# Shaping an antibody against an Aspergillus UBX domain-containing protein

A tyrosine, with its broad aromatic ring and hydrogen-bonding hydroxyl, sits in a loop just past a short strand of our target, a UBX domain-containing protein from Aspergillus. The binder is an antibody Fv made of two chains, VH and VL.

Target sequence: MSDRKRVIIRFDWDKFNDVNEKVINIIREDTGTDQFIVQPSYPPVYHPPPLSEDAIEKLKALDGVQLTFPDDEE

Starting design: VH: QVQLQQSGPELVKPGASVKISCKASGYTFTEDDHNWVKQRPGQGLEWIGRIILVLGLINYSEKFKGKATLTADKSSSTAYMHLSSLTSVDSAVYFCARISILGASIQPVMYWGQGTSVTVSS VL: DILLTQSPAILSVSPGERVSLSCRASQSIRNNLHWYQQRTNGSPRPLIKYAKTLESGIPSRFSGSGSGTDFTLNINSVESEDIADYFCQQDFSLPYTFGAGTKLELK

Here is the predicted structure of the unmutated complex.
Amino acid sequence: MSDRKRVIIRFDWDKFNDVNEKVINIIREDTGTDQFIVQPSYPPVYHPPPLSEDAIEKLKALDGVQLTFPDDEE
Amino acid sequence: QVQLQQSGPELVKPGASVKISCKASGYTFTEDDHNWVKQRPGQGLEWIGRIILVLGLINYSEKFKGKATLTADKSSSTAYMHLSSLTSVDSAVYFCARISILGASIQPVMYWGQGTSVTVSS
Amino acid sequence: DILLTQSPAILSVSPGERVSLSCRASQSIRNNLHWYQQRTNGSPRPLIKYAKTLESGIPSRFSGSGSGTDFTLNINSVESEDIADYFCQQDFSLPYTFGAGTKLELK
């Protein structure tokens, strides 16, 4: 049982092609699936299953990746 | 595989409204990108807008704001487009089309319903 | 709005000919260009995604090329069943836009 959080993943326009494979691999390794909602846009917006803290930290380390946590209020 | 079945032809008078339905068969209705496209003879294809229920997202082409209203009913797996204040330029075939948005292997192409003919005549 | 300009508007061919249909975007759309076939009284049918990738079930005589602003749909050896309208569509930005199409007809 892990503390998993919903996250919305966005990309910098000019970095998407460089980083996308890494993002998908992190999600697949963490959740066991690459079947998640992808909002059609350029760059696309990813709505993966809830991610572990470890996966979130890996994503934060990537250049050109922006995370939003819909369950967190300011 | 999702199949799209649209409602039948409409013959209406100027000033009237119509509501076109697009019934999807499948479990993914709320997770599809449901698009609407207008086709007039010799005028090509015009994107009207789209609705994605799971994301709470509705977008309209600027040209169709105020003309078209998109809704959907997940209990019946049916998308709807309401066209208001019809005039002769609204006579066209209207297609619903879906884009699957589930999975890293995004299928960016539209899969189209059979079309609904709307004829506005006095 | 991103304008897609297709040429020629009408292309008359004999069976067996190789044909090329052009689609040009008003700005770079990278590879976000898709091709559809529409037979008379039919619904559009996807042919090519991402400029170059053939859809499942589409004959190998169809191919796509290009990126950025200039795109081409090729039919290696036209068959009578290929008589249809062909149009391109971009999904790089909203609103999605379509080319006006190329009508492929028999001589």
């Amino acid at each position: 049982m892990s503390d998993r959080k919903r996250v919305i993943i966005r990309f910098d326009w000019d970095k998407f092609n460089d980083v996308n494979e890494k993002v998908i691999n992190i999600i697949r390794e963490d959740t066991g699936t690459d079947q998640f909602i992808v909002q059609p846009s350029y760059p696309p917006v990813y709505h993966p299953p809830p991610l572990s803290e470890d996966a979130i930290e890996k994503l934060k380390a990537l250049d050109g990746v922006q995370l939003t946590f819909p369950d967190d209020e300011e | 595989q999702v199949q799209l079945q649209q409602s039948g032809p409409e013959l209406v008078k100027p000033g009237a409204s119509v509501k076109i339905s697009c019934k999807a068969s499948g479990y993914t209705f709320t997770e599809d990108d449901h698009n609407w496209v207008k086709q007039r003879p010799g005028q090509g294809l015009e994107w009207i807008g789209r609705i994605i229920l799971v994301l709470g997202l509705i977008n309209y082409s600027e040209k169709f704001k105020g003309k078209a209203t998109l809704t959907a009913d997940k209990s019946s797996s049916t998308a709807y487009m309401h066209l208001s204040s019809l005039t002769s330029v609204d006579s066209a075939v209207y297609f619903c089309a879906r884009i699957s948005i589930l999975g890293a292997s995004i299928q960016p192409v539209m899969y189209w319903g059979q079309g609904t003919s709307v004829t506005v005549s006095s | 709005d991103i304008l897609l300009t297709q040429s020629p508007a009408i292309l008359s061919v004999s069976p067996g000919e190789r044909v090329s249909l052009s689609c040009r975007a008003s700005q770079s759309i990278r590879n976000n260009l898709h091709w559809y076939q529409q037979r008379t009284n039919g619904s559009p049918r996807p042919l090519i995604k991402y400029a170059k990738t053939l859809e499942s079930g589409i004959p190998s005589r169809f191919s796509g090329s290009g990126s950025g602003t200039d795109f081409t749909l090729n039919i290696n050896s036209v068959e009578s069943e290929d008589i249809a309208d062909y149009f391109c569509q971009q999904d790089f930005s909203l609103p999605y836009t379509f080319g006006a199409g190329t009508k492929l007809e028999l001589k």

Nothing here is measured in a laboratory: structures and outcomes alike are computed predictions. Numbering runs sequentially along each chain, without an antibody scheme. Binder residues are marked VH or VL, and all others belong to the target. Each trial modifies the best design so far, called the incumbent.

## Trial 1: VH D33G and L57W

These substitutions remove a charge from CDR-H1 and put a large ring in CDR-H2. The starting design has no reliable placement on the target, so the old contacts are unknown. With both in place, the binder is predicted to underperform the incumbent. Its placement stays uncertain, leaving no contacts to explain the decline.

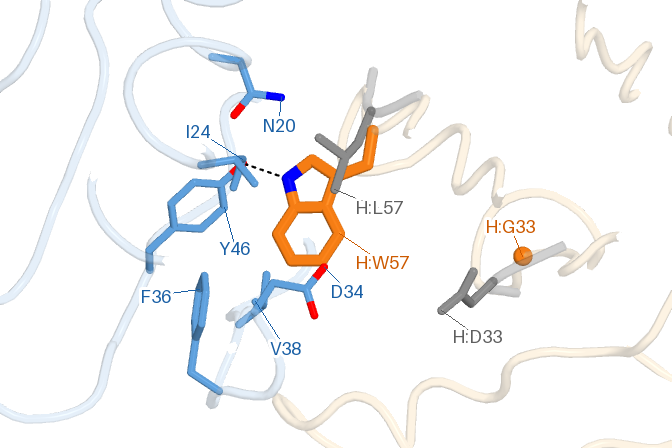
VH L57W and D33G near target Phe36, Val38 and Tyr46, with the old binder laid onto the new pose; old side chains are gray, new ones orange and target residues blue. Dashes in these pictures mark polar contacts in a single prediction; only those that persist from model to model count as bonds in the text.

## Trial 2: VH I52H

VH Ile52 in CDR-H2, also without assignable contacts, becomes a more polar histidine. The prediction is that this may make the binder less potent at binding the target. No dependable pose emerges to show why.

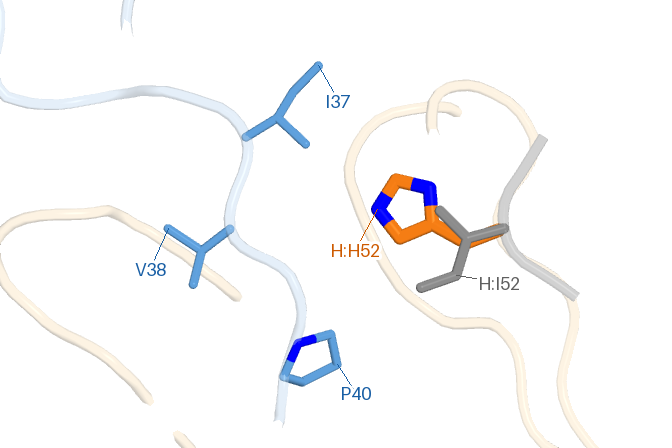
VH I52H with target Ile37, Val38 and Pro40.

## Trial 3: VH Q107K

VH Gln107 in CDR-H3, whose contacts are likewise unknown, becomes a positively charged lysine. Under this variant, interaction with the target is expected to be favoured, and it becomes the incumbent.

The binder now has a credible pose, yet VH Lys107 makes no lasting target contact. It may influence the loop's shape or complement the target's overall negative charge, but both ideas are inferences.

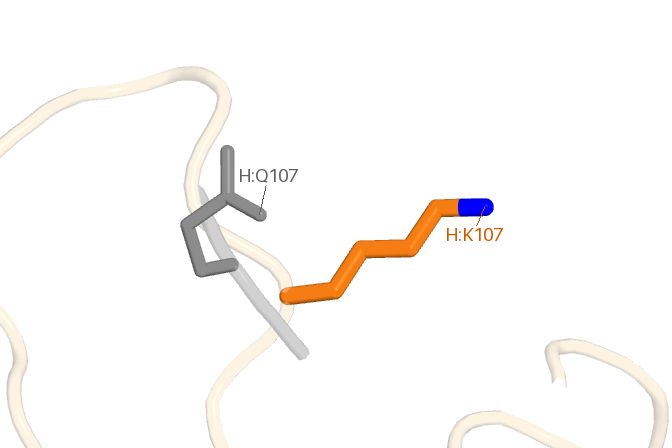
VH Q107K, with no target residue near enough to be drawn.

## Trial 4: VH V54I, L55V and A104Q, with VL F92W

In CDR-H2, VH Val54 and VH Leu55 rest against target Ile37, and the leucine also reaches His47. VH Ala104 in CDR-H3 meets Ile24 and Phe36 and shares a backbone hydrogen bond with Asp34. VL Phe92 in CDR-L3 lies against Tyr42 and bonds to its backbone.

Per the model, these substitutions probably impair recognition severely. The pose becomes unreliable. Three side chains grow and one shortens, so either crowding or lost packing could be responsible.

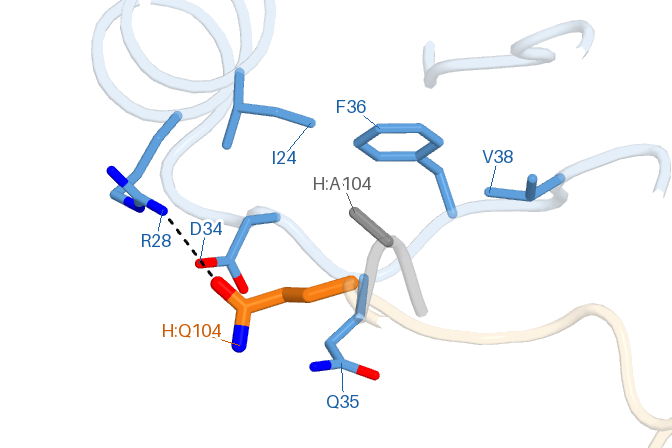
VH A104Q among target Ile24, Arg28, Asp34 and Phe36.

## Trial 5: VH G103N

VH Gly103 in CDR-H3 pairs its backbone with that of target Phe36, and asparagine adds a side chain there. The variant's modelled grip is looser than before.

VH Asn103 only grazes Asp34, Gln35 and Phe36. The bond to Phe36 disappears, as does the one between VH Ala104 and Asp34. Glycine probably permits a close approach or backbone shape that a side chain disturbs.

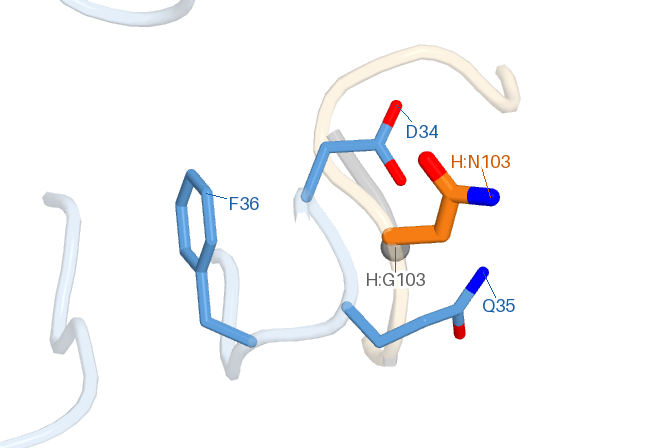
VH G103N beside target Asp34, Gln35 and Phe36.

## Trial 6: VH L102G with VL D91S

Both side chains shrink: VH Leu102 in CDR-H3, which covers target Gln35 and Phe36, and VL Asp91 in CDR-L3, which leans on Pro40. Predicted affinity probably sinks far below the incumbent's, and no clear pose remains. Glycine plausibly removes packing and loosens CDR-H3, though its effect cannot be separated from the serine's.

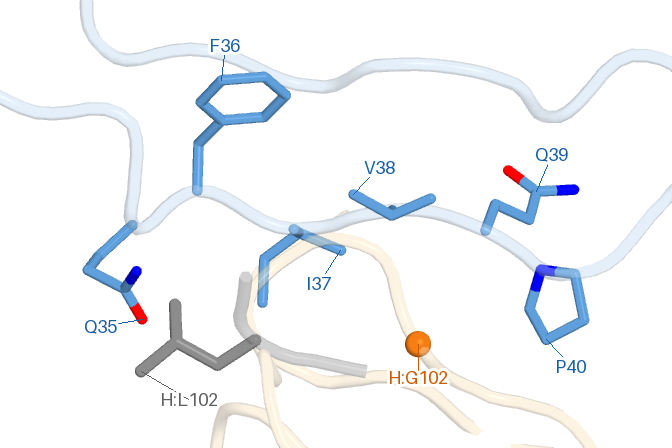
VH L102G along target Gln35 to Pro40, with the variant laid onto the earlier design's pose.

## Trial 7: VH D33Y and R50H, with VL D91L and F92D

VH Asp33 brushes target Pro40, and VH Arg50 in CDR-H2 brushes Gln39. VL Asp91 sits against Pro40, while VL Phe92 holds Tyr42. With all four replaced, the binder is predicted to underperform the incumbent by a wide margin.

It loses its defined placement. Every substitution alters charge near one short target loop, and no single culprit can be identified.

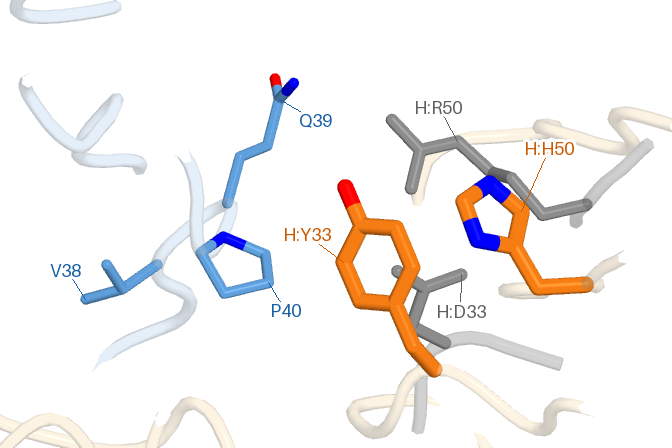
VH D33Y and R50H near target Val38, Gln39 and Pro40.

## Trial 8: VH I101A with VL F92T

VH Ile101 in CDR-H3 contacts target Ile37 and Pro40 and forms a backbone hydrogen bond with Val38. It is trimmed along with VL Phe92, the partner of Tyr42. By prediction, the pair may render the binder far less potent at binding. The pose is no longer trustworthy, perhaps because two contact points lose hydrophobic surface together.

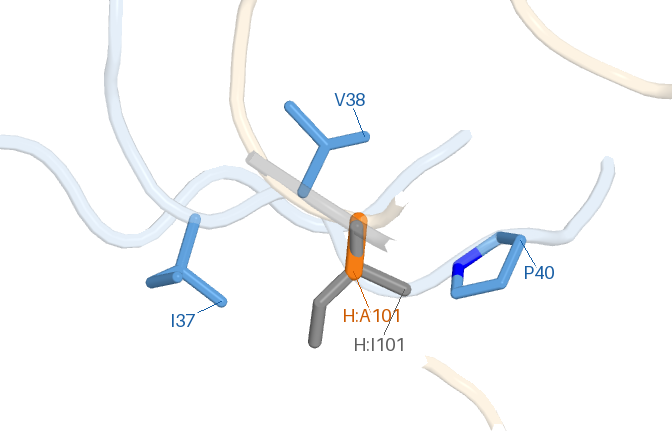
VH I101A with target Ile37, Val38 and Pro40.

## Trial 9: VL F92L

The ring of VL Phe92, lying against target Tyr42, gives way to an aliphatic leucine. Per the model, this probably leaves recognition intact, and the incumbent stays.

VL Leu92 still presses against Tyr42, without the backbone hydrogen bond, while VH Ile52 gains contact with Pro40. An aromatic ring thus seems dispensable here when leucine supplies the packing.

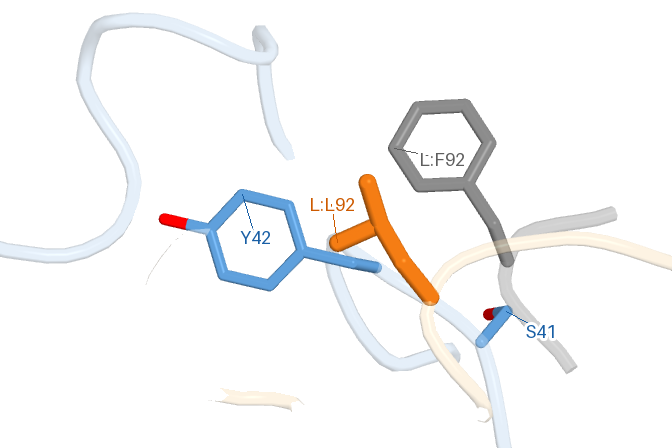
VL F92L beside target Ser41 and Tyr42.

## Trial 10: VH E31L, H34M and V109G, with VL R30H

VH Glu31 in CDR-H1 lies against target Ile37. VL Arg30 in CDR-L1 contacts Trp13 and Tyr42, hydrogen bonding to the latter. VH His34 and VH Val109 have no stable target partners.

The variant's computed grip is much looser than before, and its placement is unresolved. Histidine may lack the arginine's reach, but the other substitutions could also disturb contacts or loop support.

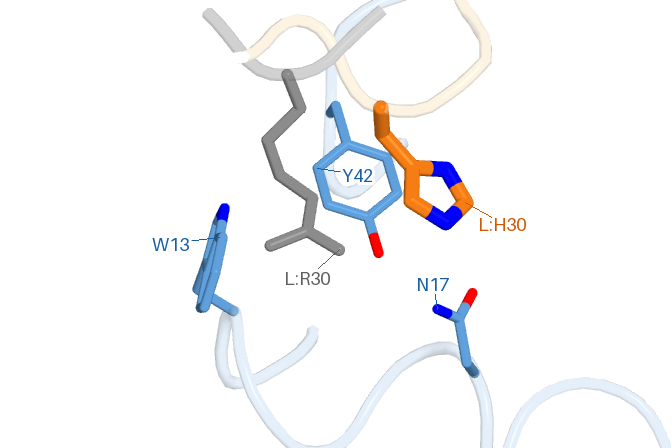
VL R30H near target Trp13, Asn17 and Tyr42.

## Trial 11: VH L102F and P108G

VH Leu102, against target Gln35 and Phe36, becomes aromatic. VH Pro108, against Pro40, becomes a flexible glycine. Modelled affinity probably falls below the incumbent's.

VH Phe102 adds Ile37 to its contacts, but VH Gly108 has no lasting contact and VH Ala104 loses Ile24. A gain at one position may come with a costly rearrangement elsewhere in CDR-H3.

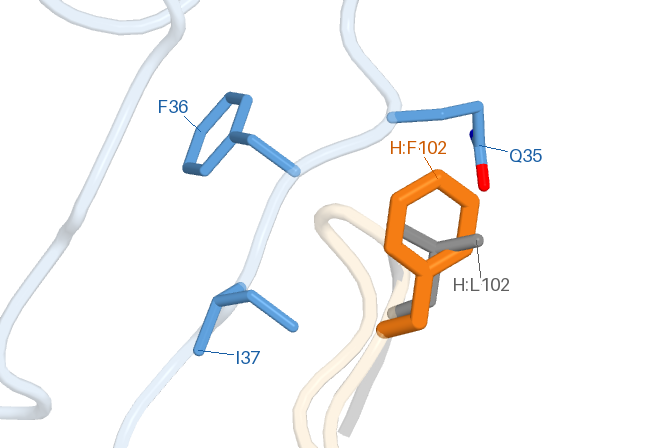
VH L102F with target Gln35, Phe36 and Ile37.

## Trial 12: VH D33E and A104V

VH Asp33, which grazes target Pro40, lengthens while keeping its charge. VH Ala104, which meets Ile24 and Phe36 and bonds to the Asp34 backbone, gains a branched side chain. Interaction is predicted to be favoured, and both substitutions are carried forward.

VH Glu33 still only grazes Pro40. VH Val104 keeps Ile24 and Phe36 and trades the Asp34 hydrogen bond for packing. Valine may fill this hydrophobic patch better, although neither substitution is tested alone.

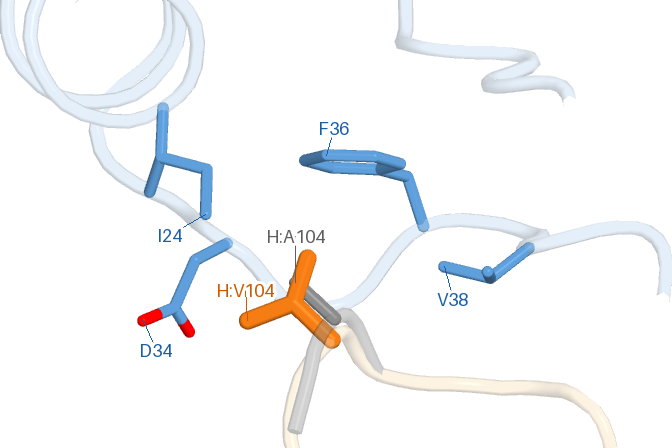
VH A104V among target Ile24, Asp34, Phe36 and Val38.

## Trial 13: VH I101H and G103R, with VL D91R and Y96W

VH Ile101 and VH Gly103 bond to the backbones of target Val38 and Phe36, respectively. In CDR-L3, VL Asp91 now skims Pro40, Ser41 and Tyr42, and VL Tyr96 skims Pro40. With these substitutions in place, the binder is expected to fall far short of the incumbent.

No convincing pose survives. Bulkier, mostly polar side chains may prevent the close approach that backbone pairing needs.

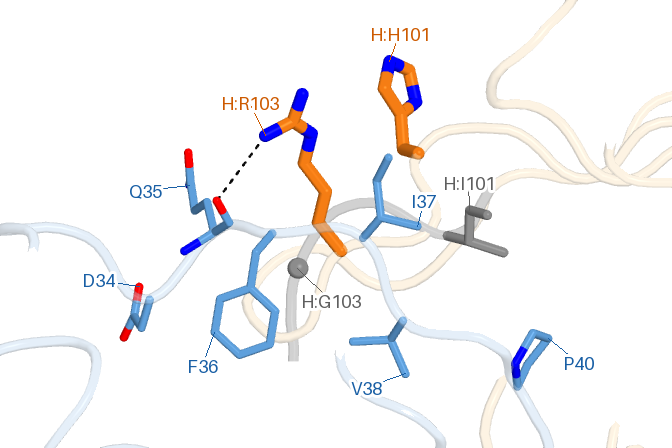
VH G103R and I101H along target Asp34 to Val38 and Pro40.

## Trial 14: VH T28N, V54A, I101L and L102I

VH Thr28 in CDR-H1 has no regular target contact, and VH Val54 rests on Ile37. Two CDR-H3 residues exchange isomers: VH Ile101, against Ile37 and Pro40, and VH Leu102, against Gln35 and Phe36. In the prediction, this set may render the binder more potent at binding, and it becomes the incumbent.

VH Leu101 preserves the packing and the Val38 backbone bond. VH Ile102 adds Ile37, which VH Ala54 now only brushes, and VH Leu55 gains Gln39. VH Asn28 remains without a partner. The fit around the strand seems improved, but the credit belongs to the set.

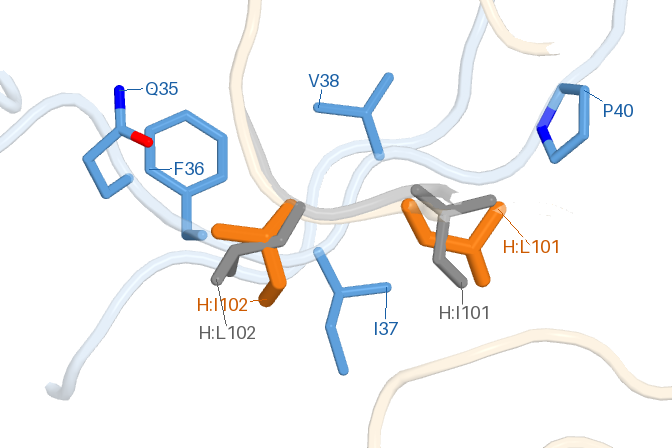
VH I101L and L102I along target Gln35 to Val38 and Pro40.

## Trial 15: VH P108G with VL D91S

In this incumbent, VH Pro108 has no persistent target contact, and VL Asp91 lightly touches Pro40 and Ser41. With both replaced, the predicted grip is looser than before.

VH Gly108 grazes Pro40 and VL Ser91 keeps the same faint contacts, which explains little. Both variants containing VH P108G decline, hinting that proline steadies CDR-H3, though neither isolates it.

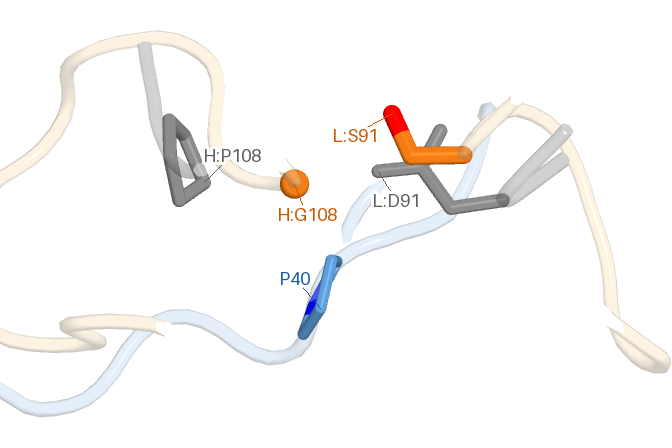
VL D91S and VH P108G near target Pro40.

## Trial 16: VH G56D

VH Gly56 in CDR-H2, which has no settled target partner, acquires an acidic side chain. Computed affinity probably stays level with the incumbent's, and the substitution is not kept. VH Asp56 also finds no partner, which may explain the tolerance. Elsewhere, VL Arg30 regains contact with Trp13 without evident benefit.

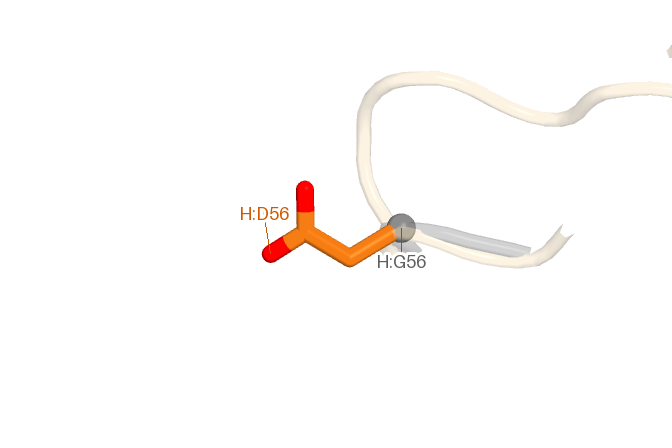
VH G56D, with no target residue close enough to appear.

## Trial 17: VH L55S and L101V

VH Leu55, spanning target Ile37, Gln39 and His47, becomes small and polar. VH Leu101, on Ile37 and Pro40 and bonded to Val38, shortens by a carbon. With this pair in place, the binder is predicted to underperform the incumbent badly. Its position becomes uncertain, plausibly because both substitutions withdraw hydrophobic cover from Ile37.

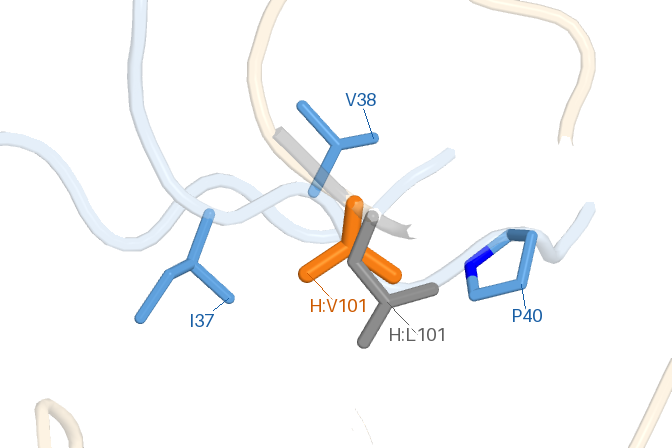
VH L101V with target Ile37, Val38 and Pro40.

## Trial 18: VH L101Y

VH Leu101, fitted against target Ile37 and Pro40 and paired with Val38, becomes tyrosine. The model suggests that this alone may make the binder far less potent at binding. No reliable pose remains. The long, rigid ring probably cannot fit while the backbones stay paired.

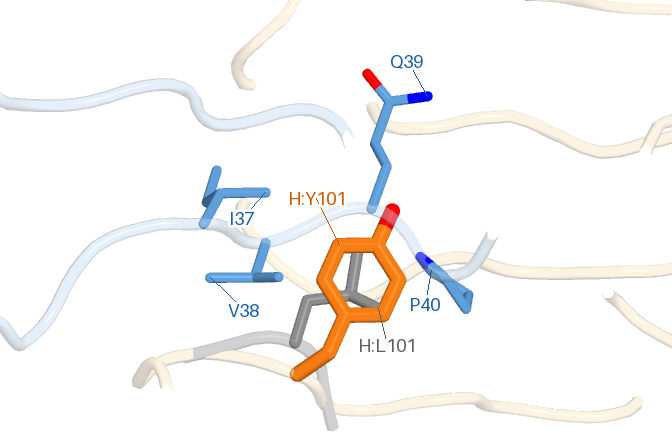
VH L101Y beside target Ile37, Val38, Gln39 and Pro40.

## What this target wants from a binder

The best design is the one from trial 14. It carries VH T28N, D33E, V54A, I101L, L102I, A104V and Q107K, with VL unchanged. Its predicted binding is far better than the starting design's, although the modelled interface earns only moderate confidence.

Final design: VH: QVQLQQSGPELVKPGASVKISCKASGYNFTEDEHNWVKQRPGQGLEWIGRIILALGLINYSEKFKGKATLTADKSSSTAYMHLSSLTSVDSAVYFCARISLIGVSIKPVMYWGQGTSVTVSS VL: DILLTQSPAILSVSPGERVSLSCRASQSIRNNLHWYQQRTNGSPRPLIKYAKTLESGIPSRFSGSGSGTDFTLNINSVESEDIADYFCQQDFSLPYTFGAGTKLELK

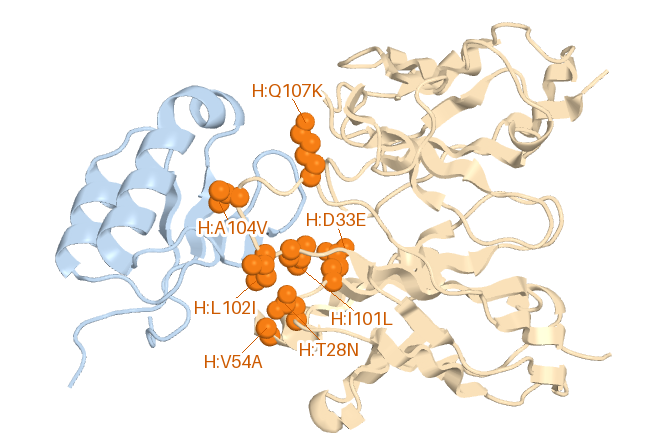
The whole final complex, with the target pale blue, the binder pale orange and side chains that differ from the start as orange spheres.

The predictions favour a CDR-H3 that runs along target Asp34 to Pro40 and pairs with the backbone at Phe36 and Val38. They favour leucine or isoleucine at VH 101 and 102, glycine at VH 103, and a compact hydrophobic residue such as valine at VH 104, facing Ile24 and Phe36. VH Lys107 helps without a direct contact, and VH Pro108 seems worth keeping.

Around this core, VH Glu31 and VH Leu55 cover target Ile37, with the leucine extending to Gln39 and His47. Target Tyr42 is held through packing and hydrogen bonds by VL Arg30 and VL Phe92, and leucine serves about as well at VL 92.

The clearest substitutions to avoid are tyrosine at VH 101 and asparagine at VH 103; histidine at VH 52 also hurts in the starting design. Combined substitutions warn, less directly, against shrinking VH 55, 101 or 102, placing polar residues at VL 92, or changing several charges around Pro40 at once. Overall, the predictions reward modest adjustments of hydrophobic shape that preserve the pairing with Phe36 and Val38.